The target was the RES family NAD+ phosphorylase from Chitinophaga sp. XS-30.

Target sequence: MDYLKMTITMNLKLHQLSTREYSADPTGFAARFVTGRWHDIGDRCIYTCLRRSQCLIEFSRGGYHFDQELHDMVFTIFDVPGGSLREFAESELPPEWRTWPRPEAARAFGSRILKAADTLVVSFPSAVFPDERIYLINPRHDLIRSVRIMGVENLDTSLYI

Starting minibinder sequence: MSEEEKEVIKELAKDAVDNGDGSIIILLKAAIKQTEDEEEKENLEEVLKLYLEFIAEFIEKKQ

This is the structural model for those sequences.
Amino acid sequence: MDYLKMTITMNLKLHQLSTREYSADPTGFAARFVTGRWHDIGDRCIYTCLRRSQCLIEFSRGGYHFDQELHDMVFTIFDVPGGSLREFAESELPPEWRTWPRPEAARAFGSRILKAADTLVVSFPSAVFPDERIYLINPRHDLIRSVRIMGVENLDTSLYI
Amino acid sequence: MSEEEKEVIKELAKDAVDNGDGSIIILLKAAIKQTEDEEEKENLEEVLKLYLEFIAEFIEKKQ
């Protein structure tokens, strides 16, 4: 029955908080130069959340206390095919994946998944915000061509000293 | 918002007070002003409200 399959494969609206330089970039270029909880140097990915508030909480817990460029922050809103998504349960993750500093085992696990590129999006539980998930868009997957930028929202912080 | 999520916001507020870092307040206020979707705006406002309440609580404790 095509109705149910079409409903199940609805697109995801995913939000990324980043500096303007790296906004609206489906290549995931910036991730290549740093490590994250689920990726290593050289990997391409885009960390996203279902809600703008989650993006802000995740950003705050990321330890950006050093010379933040608050005037240069933007949300990028992605429209992403939902039919190529792999959601990992906690039972599938390396032990201690949630710890700080970010454990090497989680980084290696995520990096392996990204390199395999079996799905456009992989999802992990948030280490930061309980009952929320983070979504990594994988630019190496062929369906990246179906990802659309719905908007870029510059955060005007100049009014809030 | 679940009690577990409120506890995360409380921990962030403690960290902000300990480090003297108000950057998340600035980002939340900017996002609230710019967001046109009422449901998303209400969600952002709830986060900001709790964050500020916990900050005030921790500032009082430090005195």

All structures here were computed, and every binding outcome is a prediction drawn from them rather than a measurement.

Trial 1 changed isoleucine 26 to tyrosine in the binder's second helix. For predicted binding, the replacement was inconsequential. Ile26 had rested against the target's Leu70, Thr157 and Tyr160, and the tyrosine kept the latter two while trading Leu70 for Ile161. The larger ring apparently just exchanged one hydrophobic contact for another, and the starting design remained the incumbent.

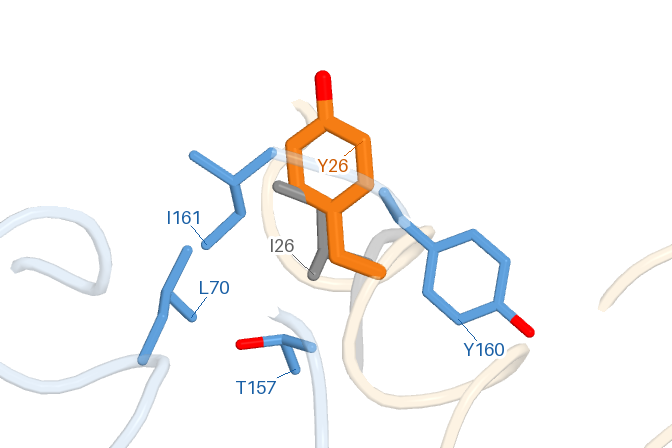
Isoleucine 26 to tyrosine, with the old side chain in gray, the new one in orange, and target residues Leu70, Thr157, Tyr160 and Ile161 in blue. Each close-up shows one of several predicted models, with close polar atoms joined by dashes; the discussion ignores those that don't recur across predictions.

In trial 2, the glutamate 5 to tyrosine variant showed greatly improved predicted binding. In the first helix, Glu5 had touched the target's Phe129 while holding its negative charge near Glu132. Tyrosine lay against both and formed a hydrogen bond to target Ser53. Relief of charge repulsion, aromatic packing and the new bond probably all helped. This variant became the incumbent.

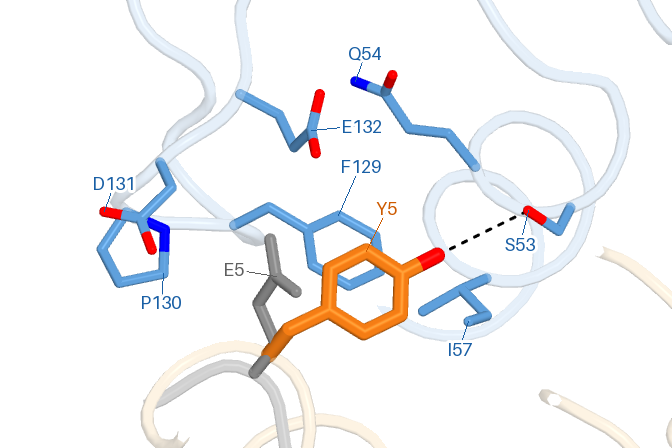
Glutamate 5 to tyrosine, shown with target residues including Ser53, Phe129 and Glu132.

Trial 3 changed glutamine 34 to alanine, and the expected effect on affinity was beneficial. At the end of the second helix, Gln34 had leaned on the target's Glu153, whereas alanine only grazed Glu153 and Asn154. Nearby, binder Ala30 gained contact with target Thr157, and binder Thr35 formed a hydrogen bond to Glu153. A smaller side chain may have let this stretch settle more comfortably. Ala34 was carried forward alongside Tyr5.

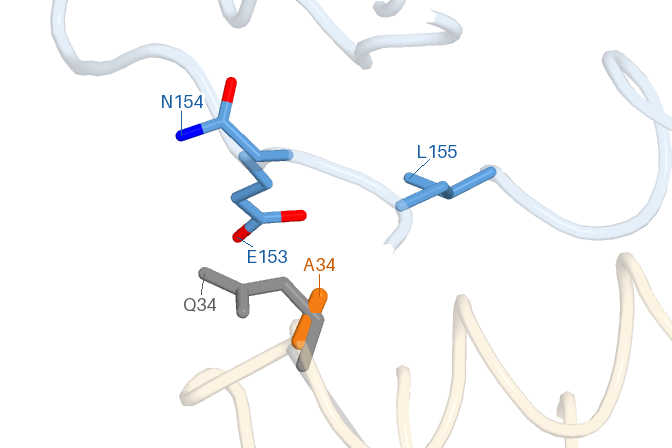
Glutamine 34 to alanine, beside target Glu153, Asn154 and Leu155.

Trial 4 changed glutamate 40 to leucine in the third helix. For modelled binding, this was very harmful. Glu40 had formed salt bridges with the target's Arg51 and Arg52 and a hydrogen bond to the Arg52 backbone. The variant could not be placed reliably on the target, so its contacts were unknown, but a leucine side chain can supply none of those polar interactions. Glu40 stayed.

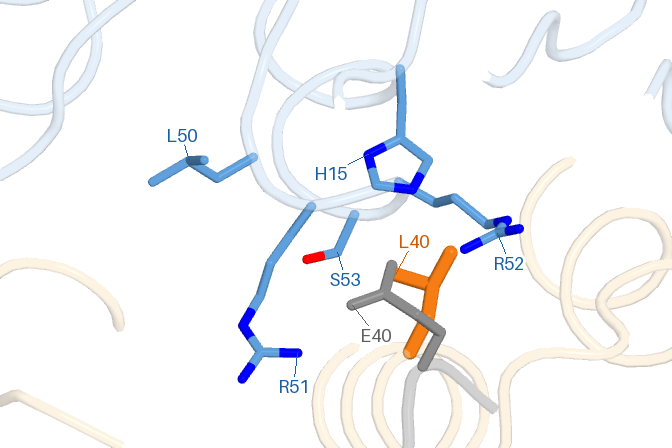
Glutamate 40 to leucine, overlaid on the earlier design's pose near target Arg51, Arg52 and Ser53.

In trial 5, the tyrosine 5 to leucine variant showed sharply reduced predicted binding. Leucine still reached the target's Phe129, but gave up the hydrogen bond to Ser53 and the packing against Ile57 and Glu132. The salt bridge from binder Asp15 to target Arg61 also disappeared. Since leucine is uncharged too, tyrosine's advantage over glutamate seemed to involve its ring and hydroxyl as well as the removal of charge. Tyr5 was retained.

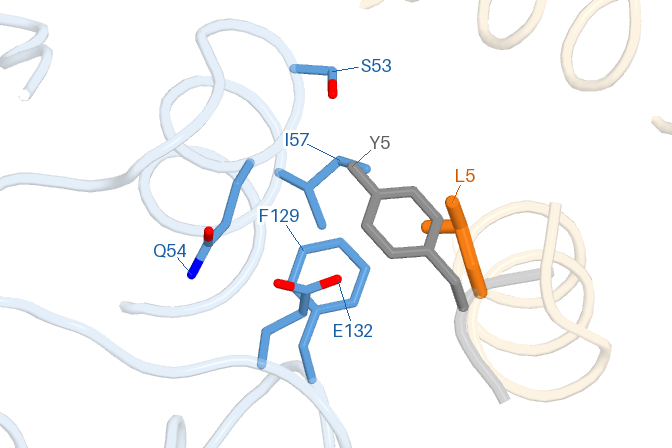
Tyrosine 5 to leucine, among target Ser53, Ile57, Phe129 and Glu132.

Trial 6 changed lysine 29 to isoleucine, with essentially no effect on affinity expected. Both side chains reached from the second helix to the target's Tyr160, suggesting that this contact relied on hydrocarbon surface more than on charge. Binder Ile26 and Ala30 lost some packing at no evident net cost, and the incumbent stood.

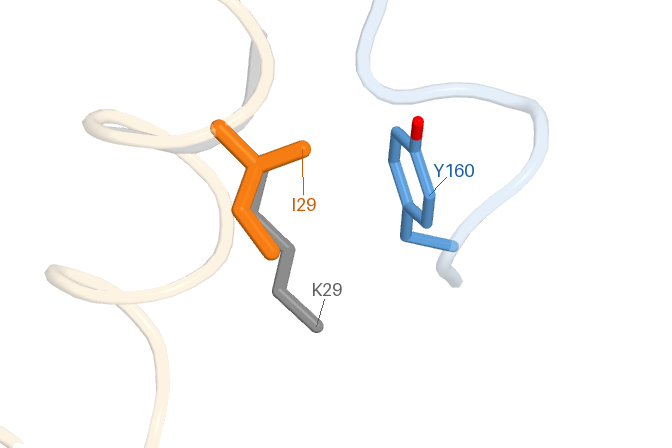
Lysine 29 to isoleucine, next to target Tyr160.

Trial 7 changed glutamate 36 to aspartate in the loop between the second and third helices. For predicted binding, it made little difference. Either acid only brushed the target's Glu153, so shortening the side chain probably had little to disturb. The hydrogen bond from binder Thr35 to Glu153 vanished without an apparent penalty. The replacement was not adopted.

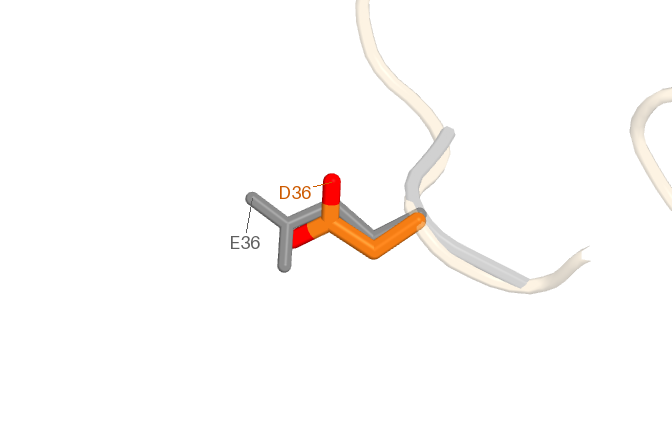
Glutamate 36 to aspartate, with no target residue near enough to be drawn.

In trial 8, the isoleucine 24 to valine variant showed about the same computed binding. Ile24, in the second helix, had sat against the target's Ser60, while the shorter valine scarcely reached Ser60 or Leu56. Binder Leu12 picked up contact with Ser60, which may have compensated. The incumbent kept Ile24.

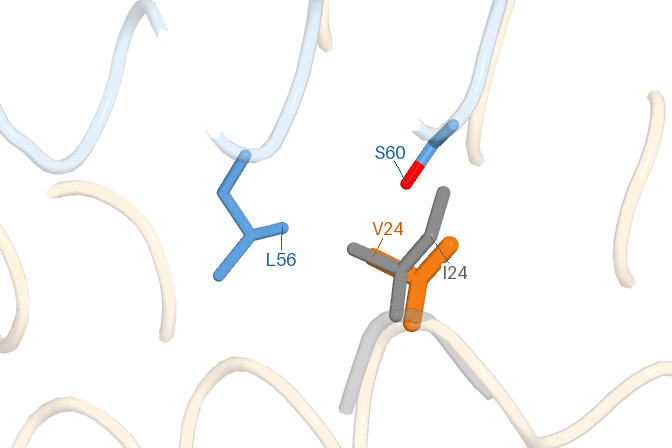
Isoleucine 24 to valine, with target Leu56 and Ser60.

Trial 9 changed valine 8 to tyrosine, and the predicted effect on affinity was strongly detrimental. Val8, in the first helix, had nestled against the target's Val128 and Phe129. Tyrosine kept those partners, added Ile57 and Arg61, and hydrogen bonded to that arginine. However, binder Tyr5 lost its bond to target Ser53 and its contact with Glu132. The new ring plausibly displaced a more valuable neighbour one helical turn away, and it was discarded.

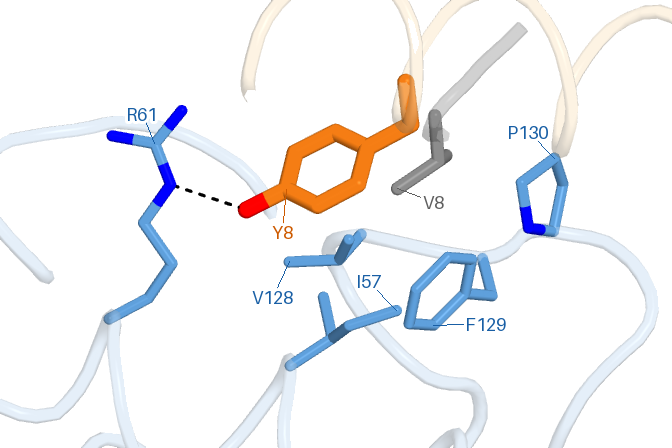
Valine 8 to tyrosine, shown with target Ile57, Arg61, Val128 and Phe129.

Trial 10 changed alanine 30 to leucine in the second helix. For predicted binding, the replacement was severely harmful. Ala30 had fitted against the target's Leu155, Thr157 and Tyr160. No dependable bound arrangement emerged for the variant, but a site where a methyl group already touched these residues probably had no room for leucine. Ala30 remained.

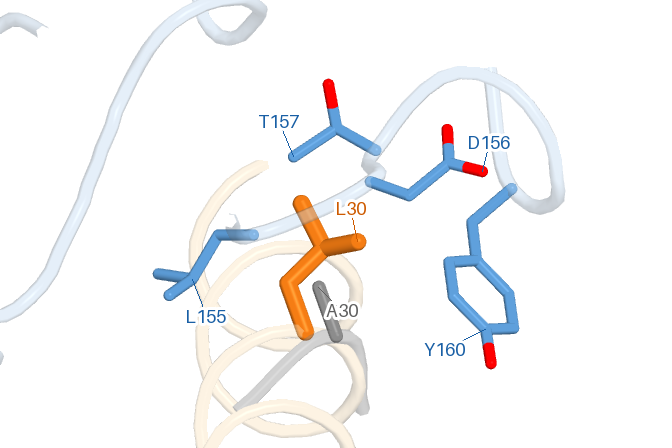
Alanine 30 to leucine, overlaid on the earlier design's pose beside target Leu155, Thr157 and Tyr160.

In trial 11, the variant combining tyrosine 5 to glutamate with asparagine 43 to phenylalanine showed much weaker predicted binding. Glu5 formed a salt bridge with the target's Arg51 but returned a negative charge to the vicinity of Glu132. In the binder's third helix, Phe43 touched target Arg51 and Ser53 without the hydrogen bond to Ser53 that Asn43, like Tyr5, had made. Binder Glu39 and Glu40 also lost their salt bridges to Arg51. The reversal at position 5 was a likely contributor given trial 2, but the share due to Phe43 was unclear. Neither was kept.

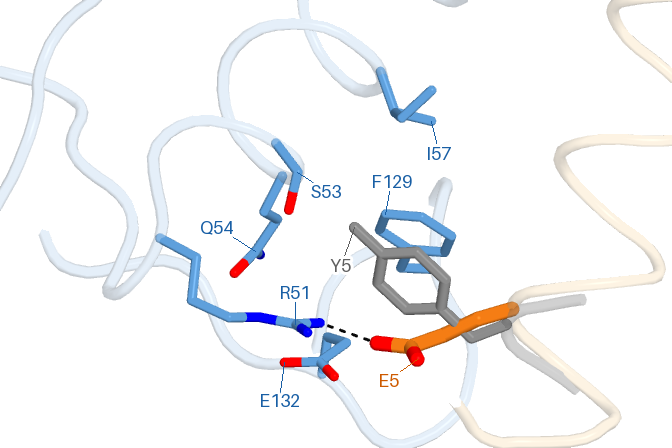
Tyrosine 5 to glutamate, with target Arg51, Ser53, Phe129 and Glu132.

Trial 12 changed threonine 35 to alanine, and the expected effect on affinity was detrimental. This loop threonine had packed against the target's Arg52 and hydrogen bonded to Glu153, whereas alanine kept only a faint contact with Glu153. Because that bond had been lost harmlessly in trials 7 and 8, the Arg52 contact or threonine's influence on loop shape seemed the likelier explanation. Thr35 stayed.

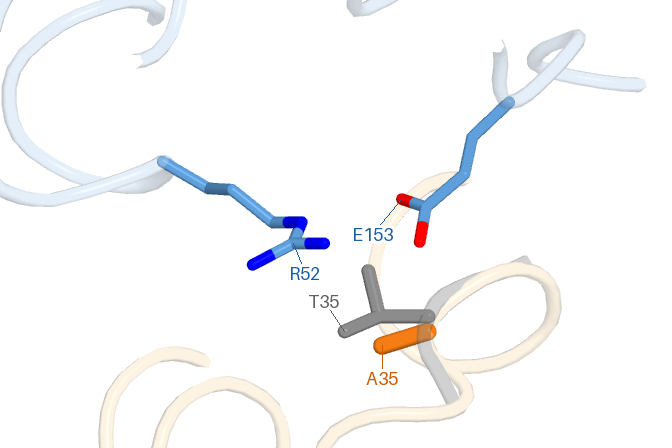
Threonine 35 to alanine, near target Arg52 and Glu153.

Trial 13 changed alanine 34 to histidine. For computed binding, this was very harmful. Histidine skimmed the target from Glu153 to Asp156, no more firmly engaged than alanine had been. Along the second helix, binder Ser23, Ile26 and Ala30 lost contact with target Leu70, Ile161 and Thr157, respectively. Together with the glutamine result, this suggested that bulk at position 34 disturbed the seating of the helix. The incumbent was unchanged.

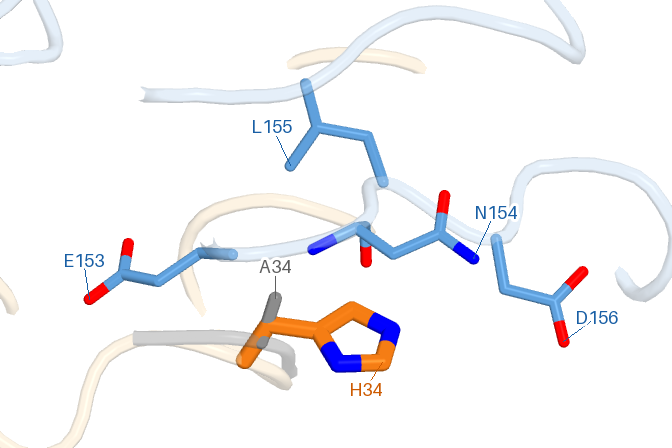
Alanine 34 to histidine, alongside target Glu153, Asn154, Leu155 and Asp156.

In trial 14, the variant carrying glutamate 4 to aspartate and leucine 44 to glutamate showed reduced predicted binding. In the first helix, Asp4 touched the target's Pro130 but, like Glu4, held a negative charge near Asp131. In the third, Leu44 had covered target Arg52 and Ser53, while Glu44 formed a salt bridge to Arg52 and left Ser53. Binder Tyr5 also lost its bond to Ser53. The new ion pair apparently did not repay the losses, though neither replacement could be blamed alone. Both were dropped.

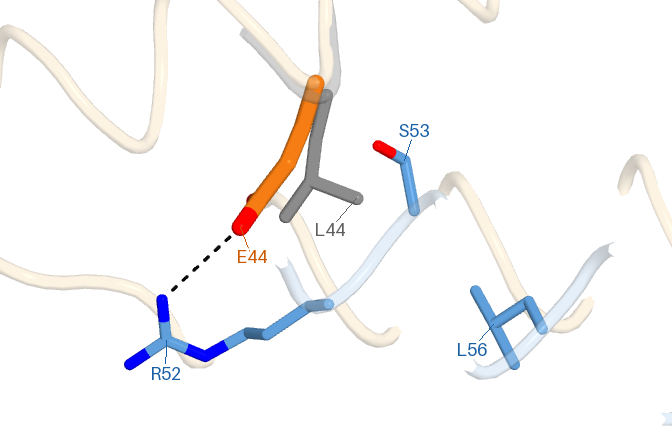
Leucine 44 to glutamate, with target Arg52, Ser53 and Leu56.

Trial 15 changed asparagine 43 to lysine, and the modelled effect on affinity was detrimental. Both residues lay against the target's Arg51, but lysine gave up the hydrogen bond to Ser53 and put a positive charge beside the arginine. A neutral amide probably suited this basic patch better, even though the variant gained packing elsewhere, on target Ser60 and Leu155. Asn43 was retained.

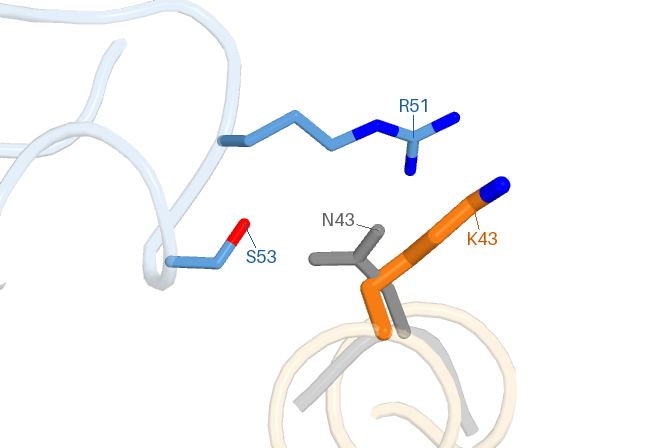
Asparagine 43 to lysine, beside target Arg51 and Ser53.

Trial 16 paired lysine 29 to aspartate with valine 47 to glutamine. For predicted binding, the combination was highly damaging. Asp29 kept contact with the target's Tyr160 and added a hydrogen bond to it. Binder Val47, in the third helix, had hardly reached target Ser53 and Ile57, whereas glutamine bonded to the Ser53 backbone and pressed against Ile57. Meanwhile, binder Tyr5 lost its bond to Ser53 and its contact with target Glu132, and binder Asp15 lost its salt bridge to target Arg61. Gln47 may have competed with Tyr5, but neither replacement was tested alone, and neither was kept.

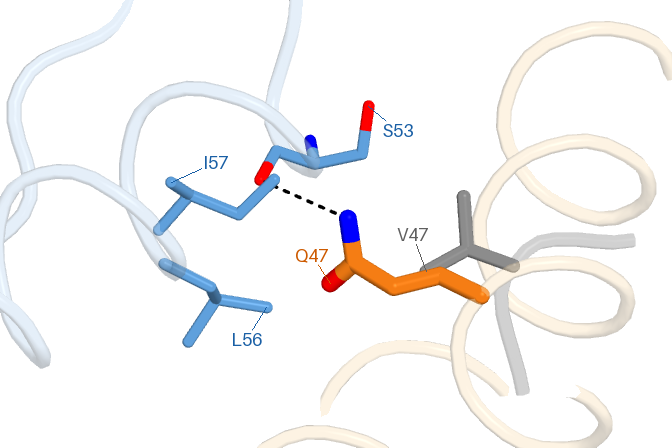
Valine 47 to glutamine, shown with target Ser53, Leu56 and Ile57.

In trial 17, the variant with glutamate 4 to alanine and glycine 22 to asparagine showed improved predicted binding. Glu4 had lain against the target's similarly charged Asp131, while alanine only grazed Pro130 and Asp131. Binder Tyr5 gained a hydrogen bond to the backbone of target Gln54, although binder Thr35 lost its bond to target Glu153. Position 22, in the second helix, made no consistent target contact before or after. Reduced repulsion was a plausible cause, but an effect of Asn22 on the helix could not be excluded. Both were carried forward.

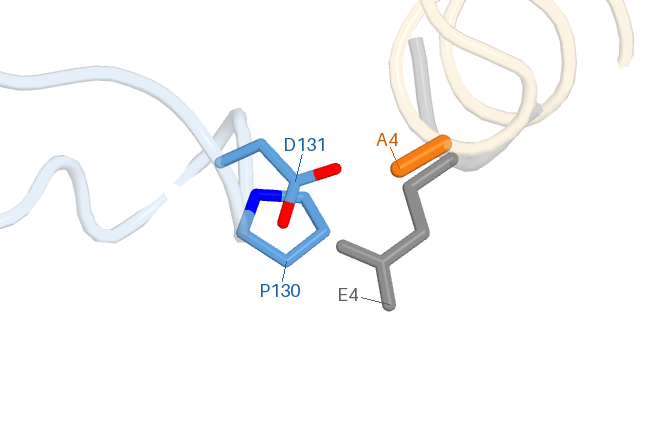
Glutamate 4 to alanine, near target Pro130 and Asp131.

That variant was the best overall, differing from the start by Ala4, Tyr5, Asn22 and Ala34. It was predicted to bind far better than the starting design, with a confidently modelled interface.

Final sequence: MSEAYKEVIKELAKDAVDNGDNSIIILLKAAIKATEDEEEKENLEEVLKLYLEFIAEFIEKKQ

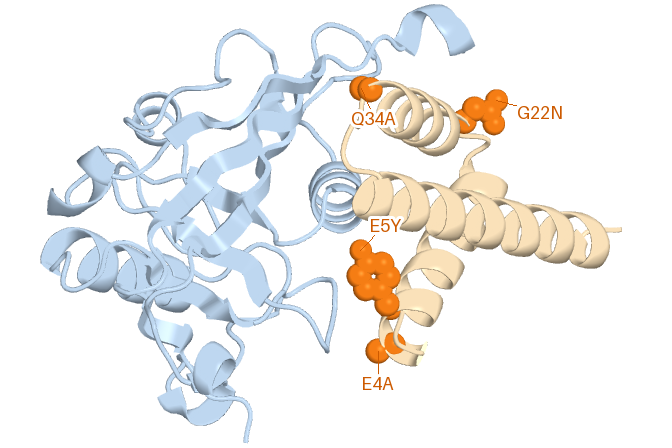
The whole final complex, with the target in pale blue, the binder in pale orange, and side chains that differ from the start as orange spheres.

Taken together, the predictions favored tyrosine at binder position 5, lying against the target's Phe129 and Glu132 and hydrogen bonding to Ser53 and the Gln54 backbone. Beside it they preferred a compact hydrophobic residue at 8 and, less certainly, a small neutral one at 4. Facing target Arg51, Arg52 and Ser53, they favored glutamate at 40, asparagine at 43 and threonine at 35, with leucine retained at 44. Along the second helix, where binder Ile26, Leu27 and Leu28 supplied hydrophobic contacts, they preferred alanine at 30 and 34, while positions 24, 26 and 29 tolerated the single replacements tried.

The predictions argued against bulk at 8, 30 and 34, acids facing the target's Asp131 and Glu132, and positive charge beside its Arg51. They also disfavored new contacts that came at the expense of binder Tyr5: every variant that lost its hydrogen bond to target Ser53 was predicted to bind more weakly.